# Reviewing a minibinder for an Agaricomycetes NADAR domain-containing protein

This site on a NADAR domain-containing protein from Agaricomycetes posed a mixed chemical problem. Two methionines on its strands offered a greasy surface, but lysines, arginines and polar loops lay around them. A binder had to cover the nonpolar patch while accommodating charged neighbours that were costly to strip of water.

Target sequence: MTGRPGDPVVPAPPVLTDAQRTANSGVPPQAMPVPDRGPPVKFDHTGELSGFVNHSQHRVMYKNKMYPTAMHLLEAMKFTEHPKLQERIRKCTDVGDMYPLSASFQDHVRPDWGQVFLRTMEDVLYIKFKQHPSLRTLLLRTGLADIVYADANDAYWGHGPSGDGANELGKALIRVRDRLRAEGER

The starting design was a helical minibinder of 64 residues: DEVAEFQRLVDELVKLEEDESVETLQGYLDKIEAMHEKATDPDIREMLAIYIENFRETLAEMAQ

Here is the predicted structure of the unmutated complex.
């Protein structure tokens, strides 16, 4: 189970249509060429970009509470009306223990989760990348490239077995990259 | 040494409970502010500033 809302027995969470990406201002002045995005940047849970996955070992502070990973915070956001359940999730040391615990709380998931979870994930990732300068540097170095979660087994979060999956994690990272740039990060 | 001190702070913050007293949280805020004042690593300084704002917001909410 990937931790997505509604997996595995319900329809995939709503897929956001990727807003049109604005070309970087580095385009040559005398022409209006298609922006050179370069090759896609692919990542998974291994290698130099392993910190891009939600369950990487990067702590996130939110409202003075330390969450072991961004995935812990995202799961806790399902239960905003139930602070004690959020605390049980935050105190799980390992995502492997956290997922079954969170699933046992299914009846307490906020009723609007399907509508807010992609924005919530973007906000959680934004907090993560603000709080980890090394990850922020890696994300910004992707330039204008598409970012692709290379997971053949996950067509919602990643590129899936045929390479044409929704890539919602990669899309969220692109939006976080854009937010950081709009704030003046380099 | 500065990196190790920062890591020890993070380890302490991970152990904080939901119902910590105002006095305990204020103690951590004072410690974090002192560490921020002395820190020279720009990444550590940025992280400490983030933690300061988080603790100040919580303490302000608790005072209401």

All structures and outcomes were computed rather than measured, so every verdict on binding is a prediction. Each step mutated the working design, the best found up to that point.

## 1. L13Q+E17Q

Binder Leu13, in helix 1, rested on target Met66, while Glu17 in the following loop formed a salt bridge with target Lys91. L13Q+E17Q — predicted call: far worse. No reliable pose emerged. Losing a hydrophobic contact, a charge pair or both could have been responsible.

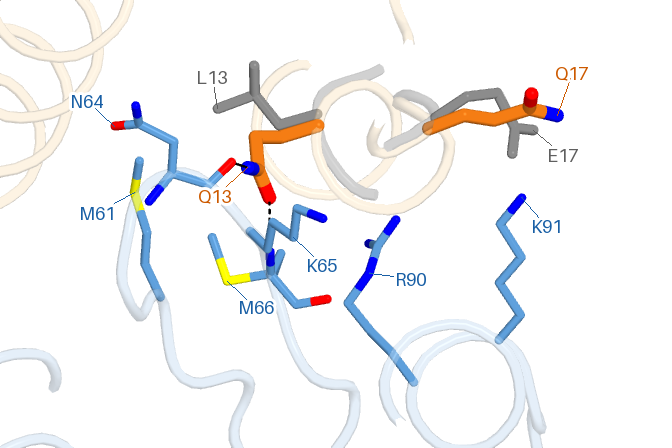
L13Q+E17Q near target Met66 and Lys91, with old side chains gray, new ones orange and target residues blue. Each close-up shows one of several predicted models, with close polar atoms joined by dashes; a bond that most other predictions lack is treated as absent in the text.

## 2. V14K

Binder Val14, in helix 1, lay against target Arg59 and Met66. Summary for V14K: a large predicted setback. The binder could not be placed with confidence, plausibly because lysine brought a positive charge up against Arg59.

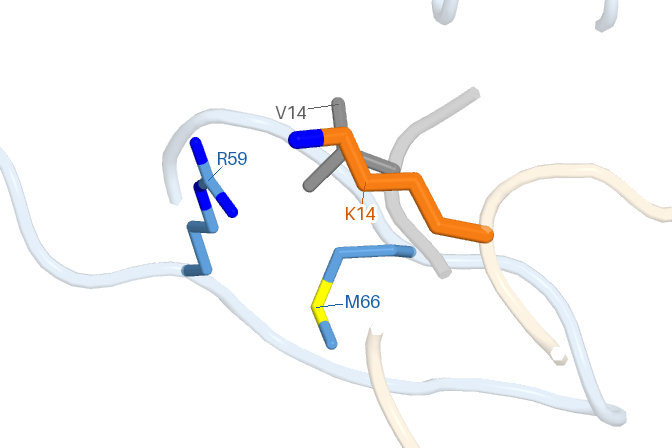
V14K beside target Arg59 and Met66.

## 3. V14A+N54K

Binder Val14 touched target Arg59 and Met66. In helix 3, Asn54 contacted target Met61 and Asn64 and hydrogen-bonded to the backbone of Lys63 and Asn64. Set against the working design, V14A+N54K was far inferior in predicted binding, with no dependable pose. Alanine may have offered too little surface, or lysine may have broken the backbone bonds.

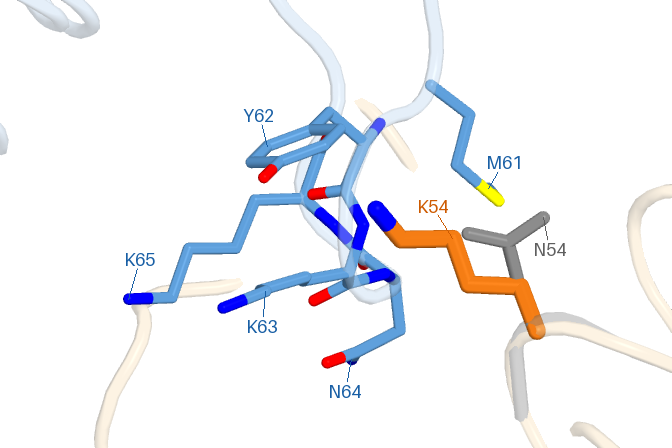
N54K laid onto the earlier design's pose, alongside target Met61 through Lys65.

## 4. D41N

Binder Asp41 sat in a loop without lasting target contact. With D41N, the binder was predicted to hold the target about as firmly. Asparagine found no partner either, suggesting that this charge mattered little. The starting sequence remained the working design.

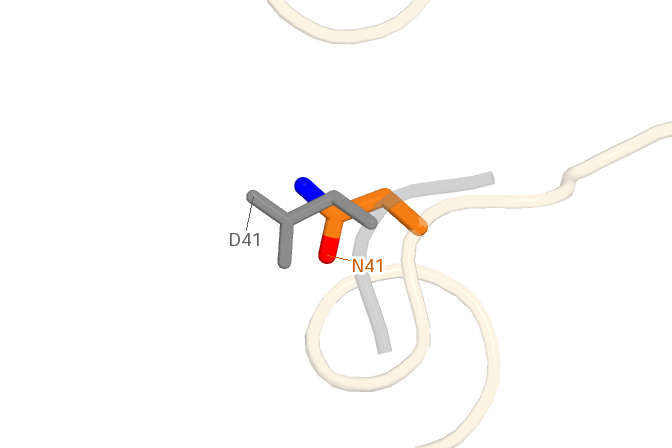
D41N, with no target residue near enough to draw.

## 5. V14E+I50S

Binder Val14 still lay on target Arg59 and Met66, and Ile50 in helix 3 leaned on target Gln131. V14E+I50S — predicted call: better. Both mutations were carried forward.

Glu14 formed a salt bridge with target Arg59, lay against Met66 and Pro68, and made a backbone hydrogen bond to Arg90. Ser50 only grazed target Gln131, which binder Met47 no longer touched. Binder Val10 also reached target Met66, while binder Lys15 and Asp43 gained hydrogen bonds to target Lys91 and Ser134, respectively. Glutamate probably suited the spot because its methylenes could pack while its tip paired with arginine. That fitted the V14K result, although neither mutation here was tested alone.

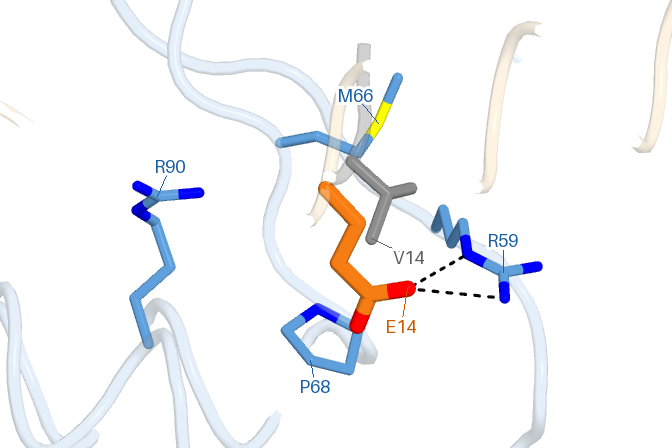
V14E among target Arg59, Met66, Pro68 and Arg90.

## 6. V10A

Binder Val10, in helix 1, contacted target Arg59 and Met66. Summary for V10A: a predicted improvement, and it was kept. Ala10 touched only Arg59, and binder Asp43 lost its bond to target Ser134. These losses did not explain the gain, though a smaller side chain may have let the helix settle more comfortably.

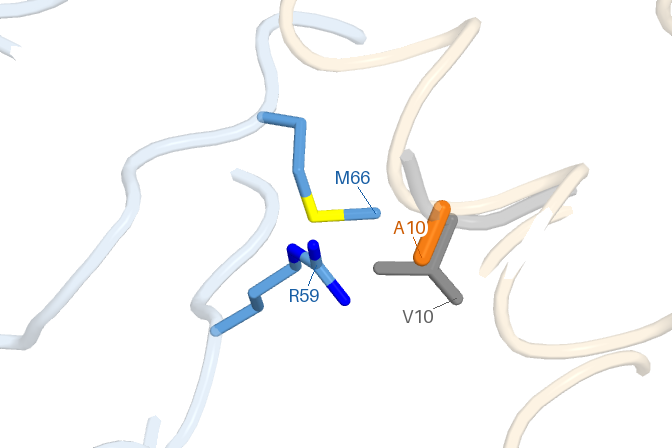
V10A next to target Arg59 and Met66.

## 7. E14W+Y51F

Binder Glu14 paired with target Arg59 and touched Met66 and Pro68, while Tyr51 in helix 3 covered target Met61 and Met66. Compared with the working design, E14W+Y51F showed inferior predicted binding.

Trp14 spread across target Met66, Pro68, Lys91 and Thr93, and Phe51 retained both methionines. However, the salt bridge from position 14 disappeared, as did those from binder Glu17 to target Lys91 and binder Glu46 to target Arg136. Broader packing apparently did not repay the lost charge pairs, though the missing tyrosine hydroxyl may also have counted.

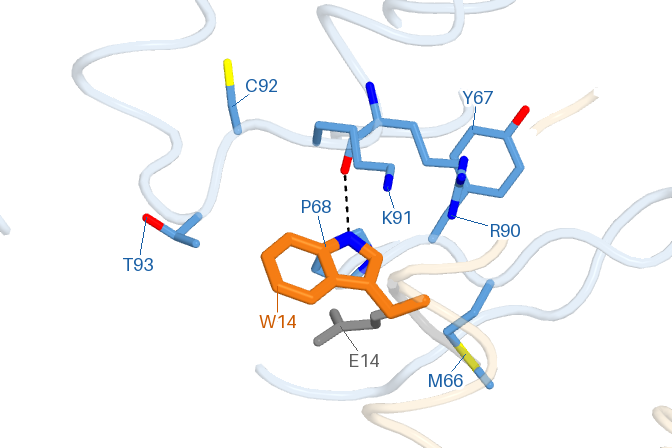
E14W with target Met66, Pro68 and Arg90 through Thr93.

## 8. Y51F+N54Q

Binder Tyr51 covered the target's methionine pair, and Asn54 touched target Met61 while bonding to the backbone of Lys63 and Asn64. With Y51F+N54Q, the modelled binder held the target far less firmly.

Phe51 kept its packing, and Gln54 kept the backbone bonds, adding another to target Met61 and a contact with Tyr62. The contacts left the drop unexplained. Strain from the longer amide and loss of the hydroxyl were both possible causes.

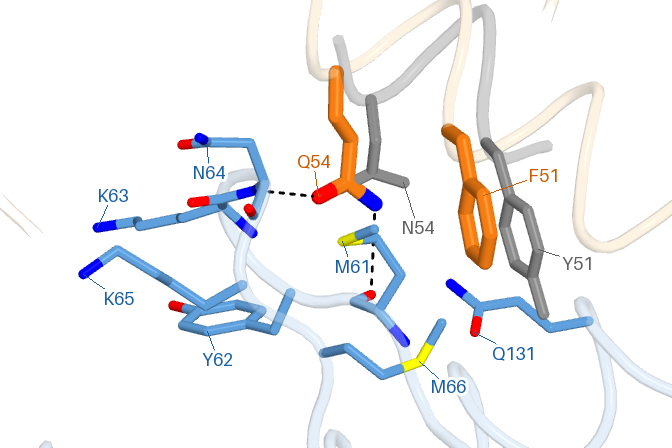
Y51F+N54Q with target Met61 through Met66 and Gln131.

## 9. Q7E+E37A

Binder Gln7, in helix 1, only brushed target Arg59, and Glu37 in helix 2 had no regular partner on the target. Q7E+E37A — predicted call: no real difference. Glu7 formed a salt bridge with Arg59, perhaps redundantly, since binder Asp11 and Glu14 already engaged it. Neither mutation was kept.

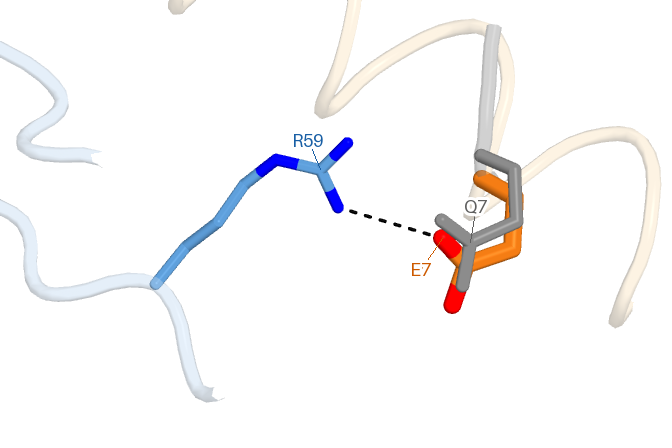
Q7E beside target Arg59.

## 10. K15M

Binder Lys15, at the end of helix 1, made a backbone hydrogen bond to target Lys91. Summary for K15M: a neutral change in predicted binding, not carried forward. Met15 preserved that bond, as expected of a main-chain interaction. Binder Asn54 lost its bond to the backbone of target Asn64 without evident cost.

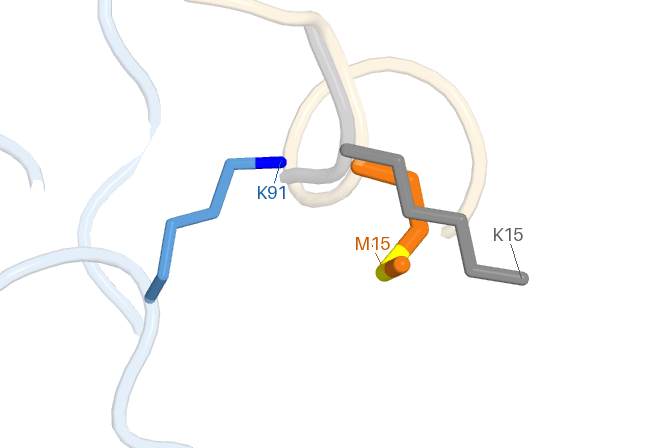
K15M near target Lys91.

## 11. D11N+F55Y

Binder Asp11, in helix 1, formed a salt bridge with target Arg59, and Phe55 in helix 3 sat against target Met61 and Asn64. Beside the working design, D11N+F55Y came out far inferior in computed binding.

The binder adopted a different pose, with Asn11 scarcely reaching target Asn64 and Tyr55 making no lasting contact. Removing the charge or pushing a hydroxyl into a packed spot could each have unsettled the original arrangement.

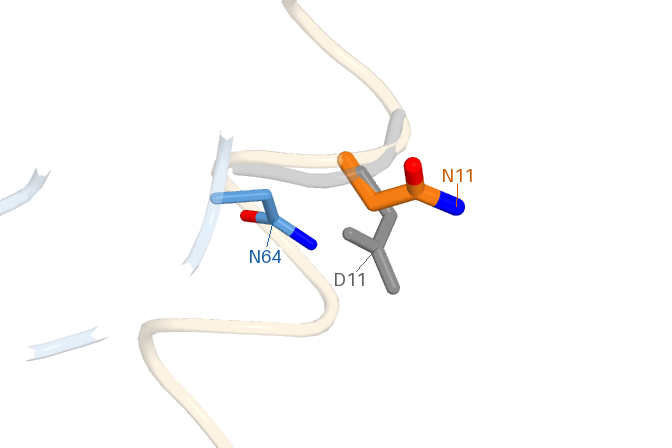
D11N near target Asn64, with the old binder laid onto the new pose.

## 12. L16S+M35L

Binder Leu16, in the loop after helix 1, made a backbone hydrogen bond to target Arg90. Met35 in helix 2 had no consistent target contact. With L16S+M35L, the binder was predicted to hold the target more firmly, and both mutations joined the working design.

Ser16 bonded through its backbone to both target Arg90 and Lys91, while Leu35 stayed off the interface. Serine may have let the loop fit more closely, but an effect of Leu35 on the binder's own fold could not be excluded.

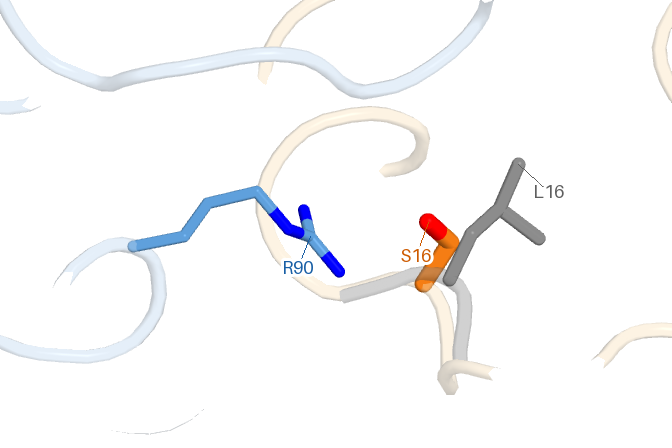
L16S next to target Arg90.

## 13. D43L+Y51L

In helix 3, binder Asp43 rested on target Pro133, and Tyr51 on target Met61 and Met66. D43L+Y51L — predicted call: far worse. No trustworthy pose resulted. Leucine may have covered the methionines less well than a broad ring, or may have been ill suited to the polar surroundings of position 43.

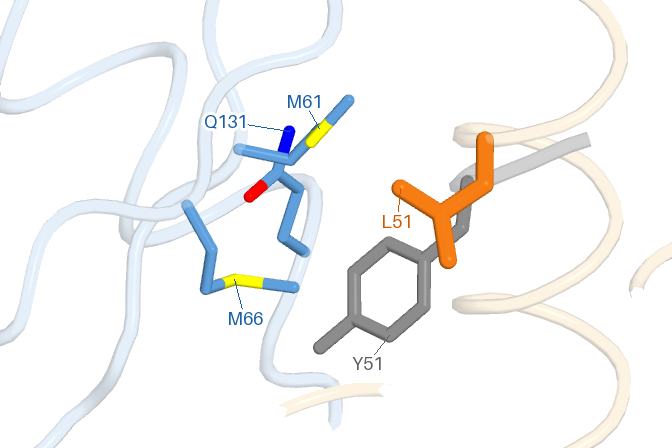
Y51L with target Met61, Met66 and Gln131.

## 14. E18H+Y51M

Binder loop residue Glu18 lay against the like-charged target Glu87, while Tyr51 covered target Met61 and Met66. Summary for E18H+Y51M: a predicted setback.

His18 touched target Pro83 and Glu87 and made a backbone hydrogen bond to Lys65, and Met51 retained both methionines. Elsewhere some hydrogen bonds formed, but binder Glu46 lost its bridge to target Arg136 and binder Thr58 its bond to target Asn64. Those losses, or that of the aromatic ring, may have outweighed any relief from repulsion.

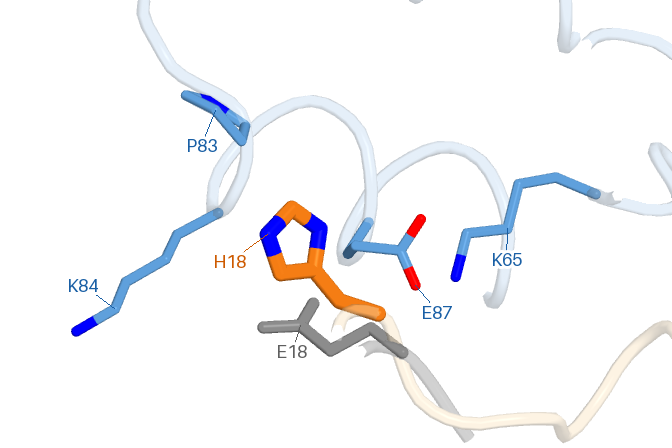
E18H among target Lys65, Pro83, Lys84 and Glu87.

## 15. E46R

Binder Glu46, in helix 3, touched target Pro133 and formed a salt bridge with Arg136. Against the working design, the predicted binding of E46R was far inferior. Arg46 still touched Pro133, but the bridge was gone, and a new hydrogen bond from binder Ser50 to target Gln131 did not compensate. The charge reversal most likely turned attraction into repulsion.

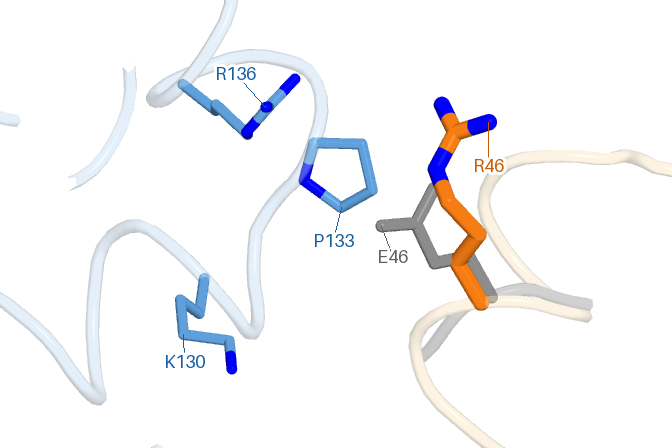
E46R near target Lys130, Pro133 and Arg136.

## 16. A10T+N54W

Binder Ala10 touched target Arg59, and Asn54 contacted target Met61 and the backbone of Lys63 and Asn64. With A10T+N54W, the modelled binder held the target less firmly. The pose changed, leaving Thr10 hydrogen-bonded to target Asn64 and Trp54 without a stable partner. Tryptophan probably could not reproduce the small amide's bonds, and threonine restored a valine-like branch at position 10.

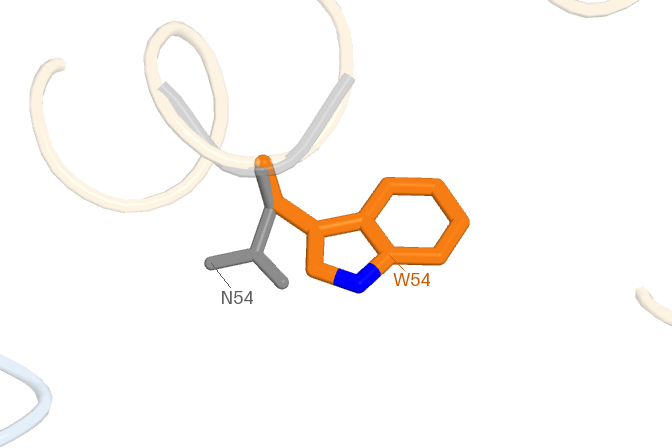
N54W with the old binder laid onto the new pose and no target residue near enough to draw.

## What the predictions favor

The best design came from step 12 and carried V10A+V14E+L16S+M35L+I50S. Its predicted binding was far better than the start's, and its interface was confidently modelled.

Final sequence: DEVAEFQRLADELEKSEEDESVETLQGYLDKIEALHEKATDPDIREMLASYIENFRETLAEMAQ

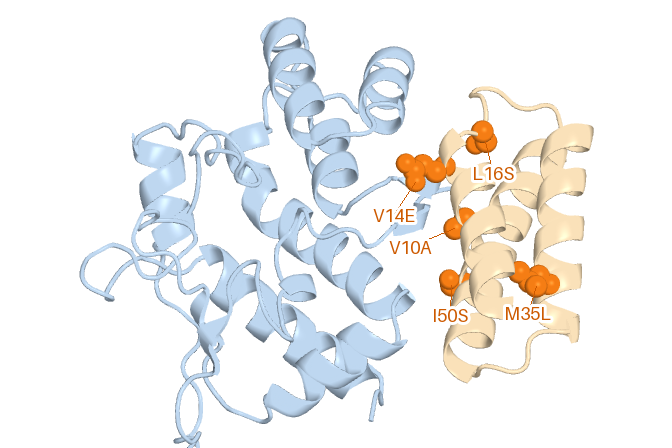
The final complex, with the target pale blue, the binder pale orange and side chains that differ from the start as orange spheres.

The predictions favor a nonpolar centre flanked by acids. Binder Leu13, Tyr51 and Phe55 covered the patch formed by target Met61 and Met66. Binder Asp11 and Glu14 paired with target Arg59, and binder Glu46 with target Arg136. The short polar side chains of binder Asn54 and Thr58 bonded to the target loop at Lys63 and Asn64. A small residue is favored at binder position 10, and possibly at 16, where the backbone met target Arg90 and Lys91.

The clearest thing to avoid is positive charge at binder positions 14 and 46. Every variant replacing Tyr51 or Asn54 also fared worse in prediction, although each carried a second mutation. Extra contacts alone were a poor guide to predicted binding.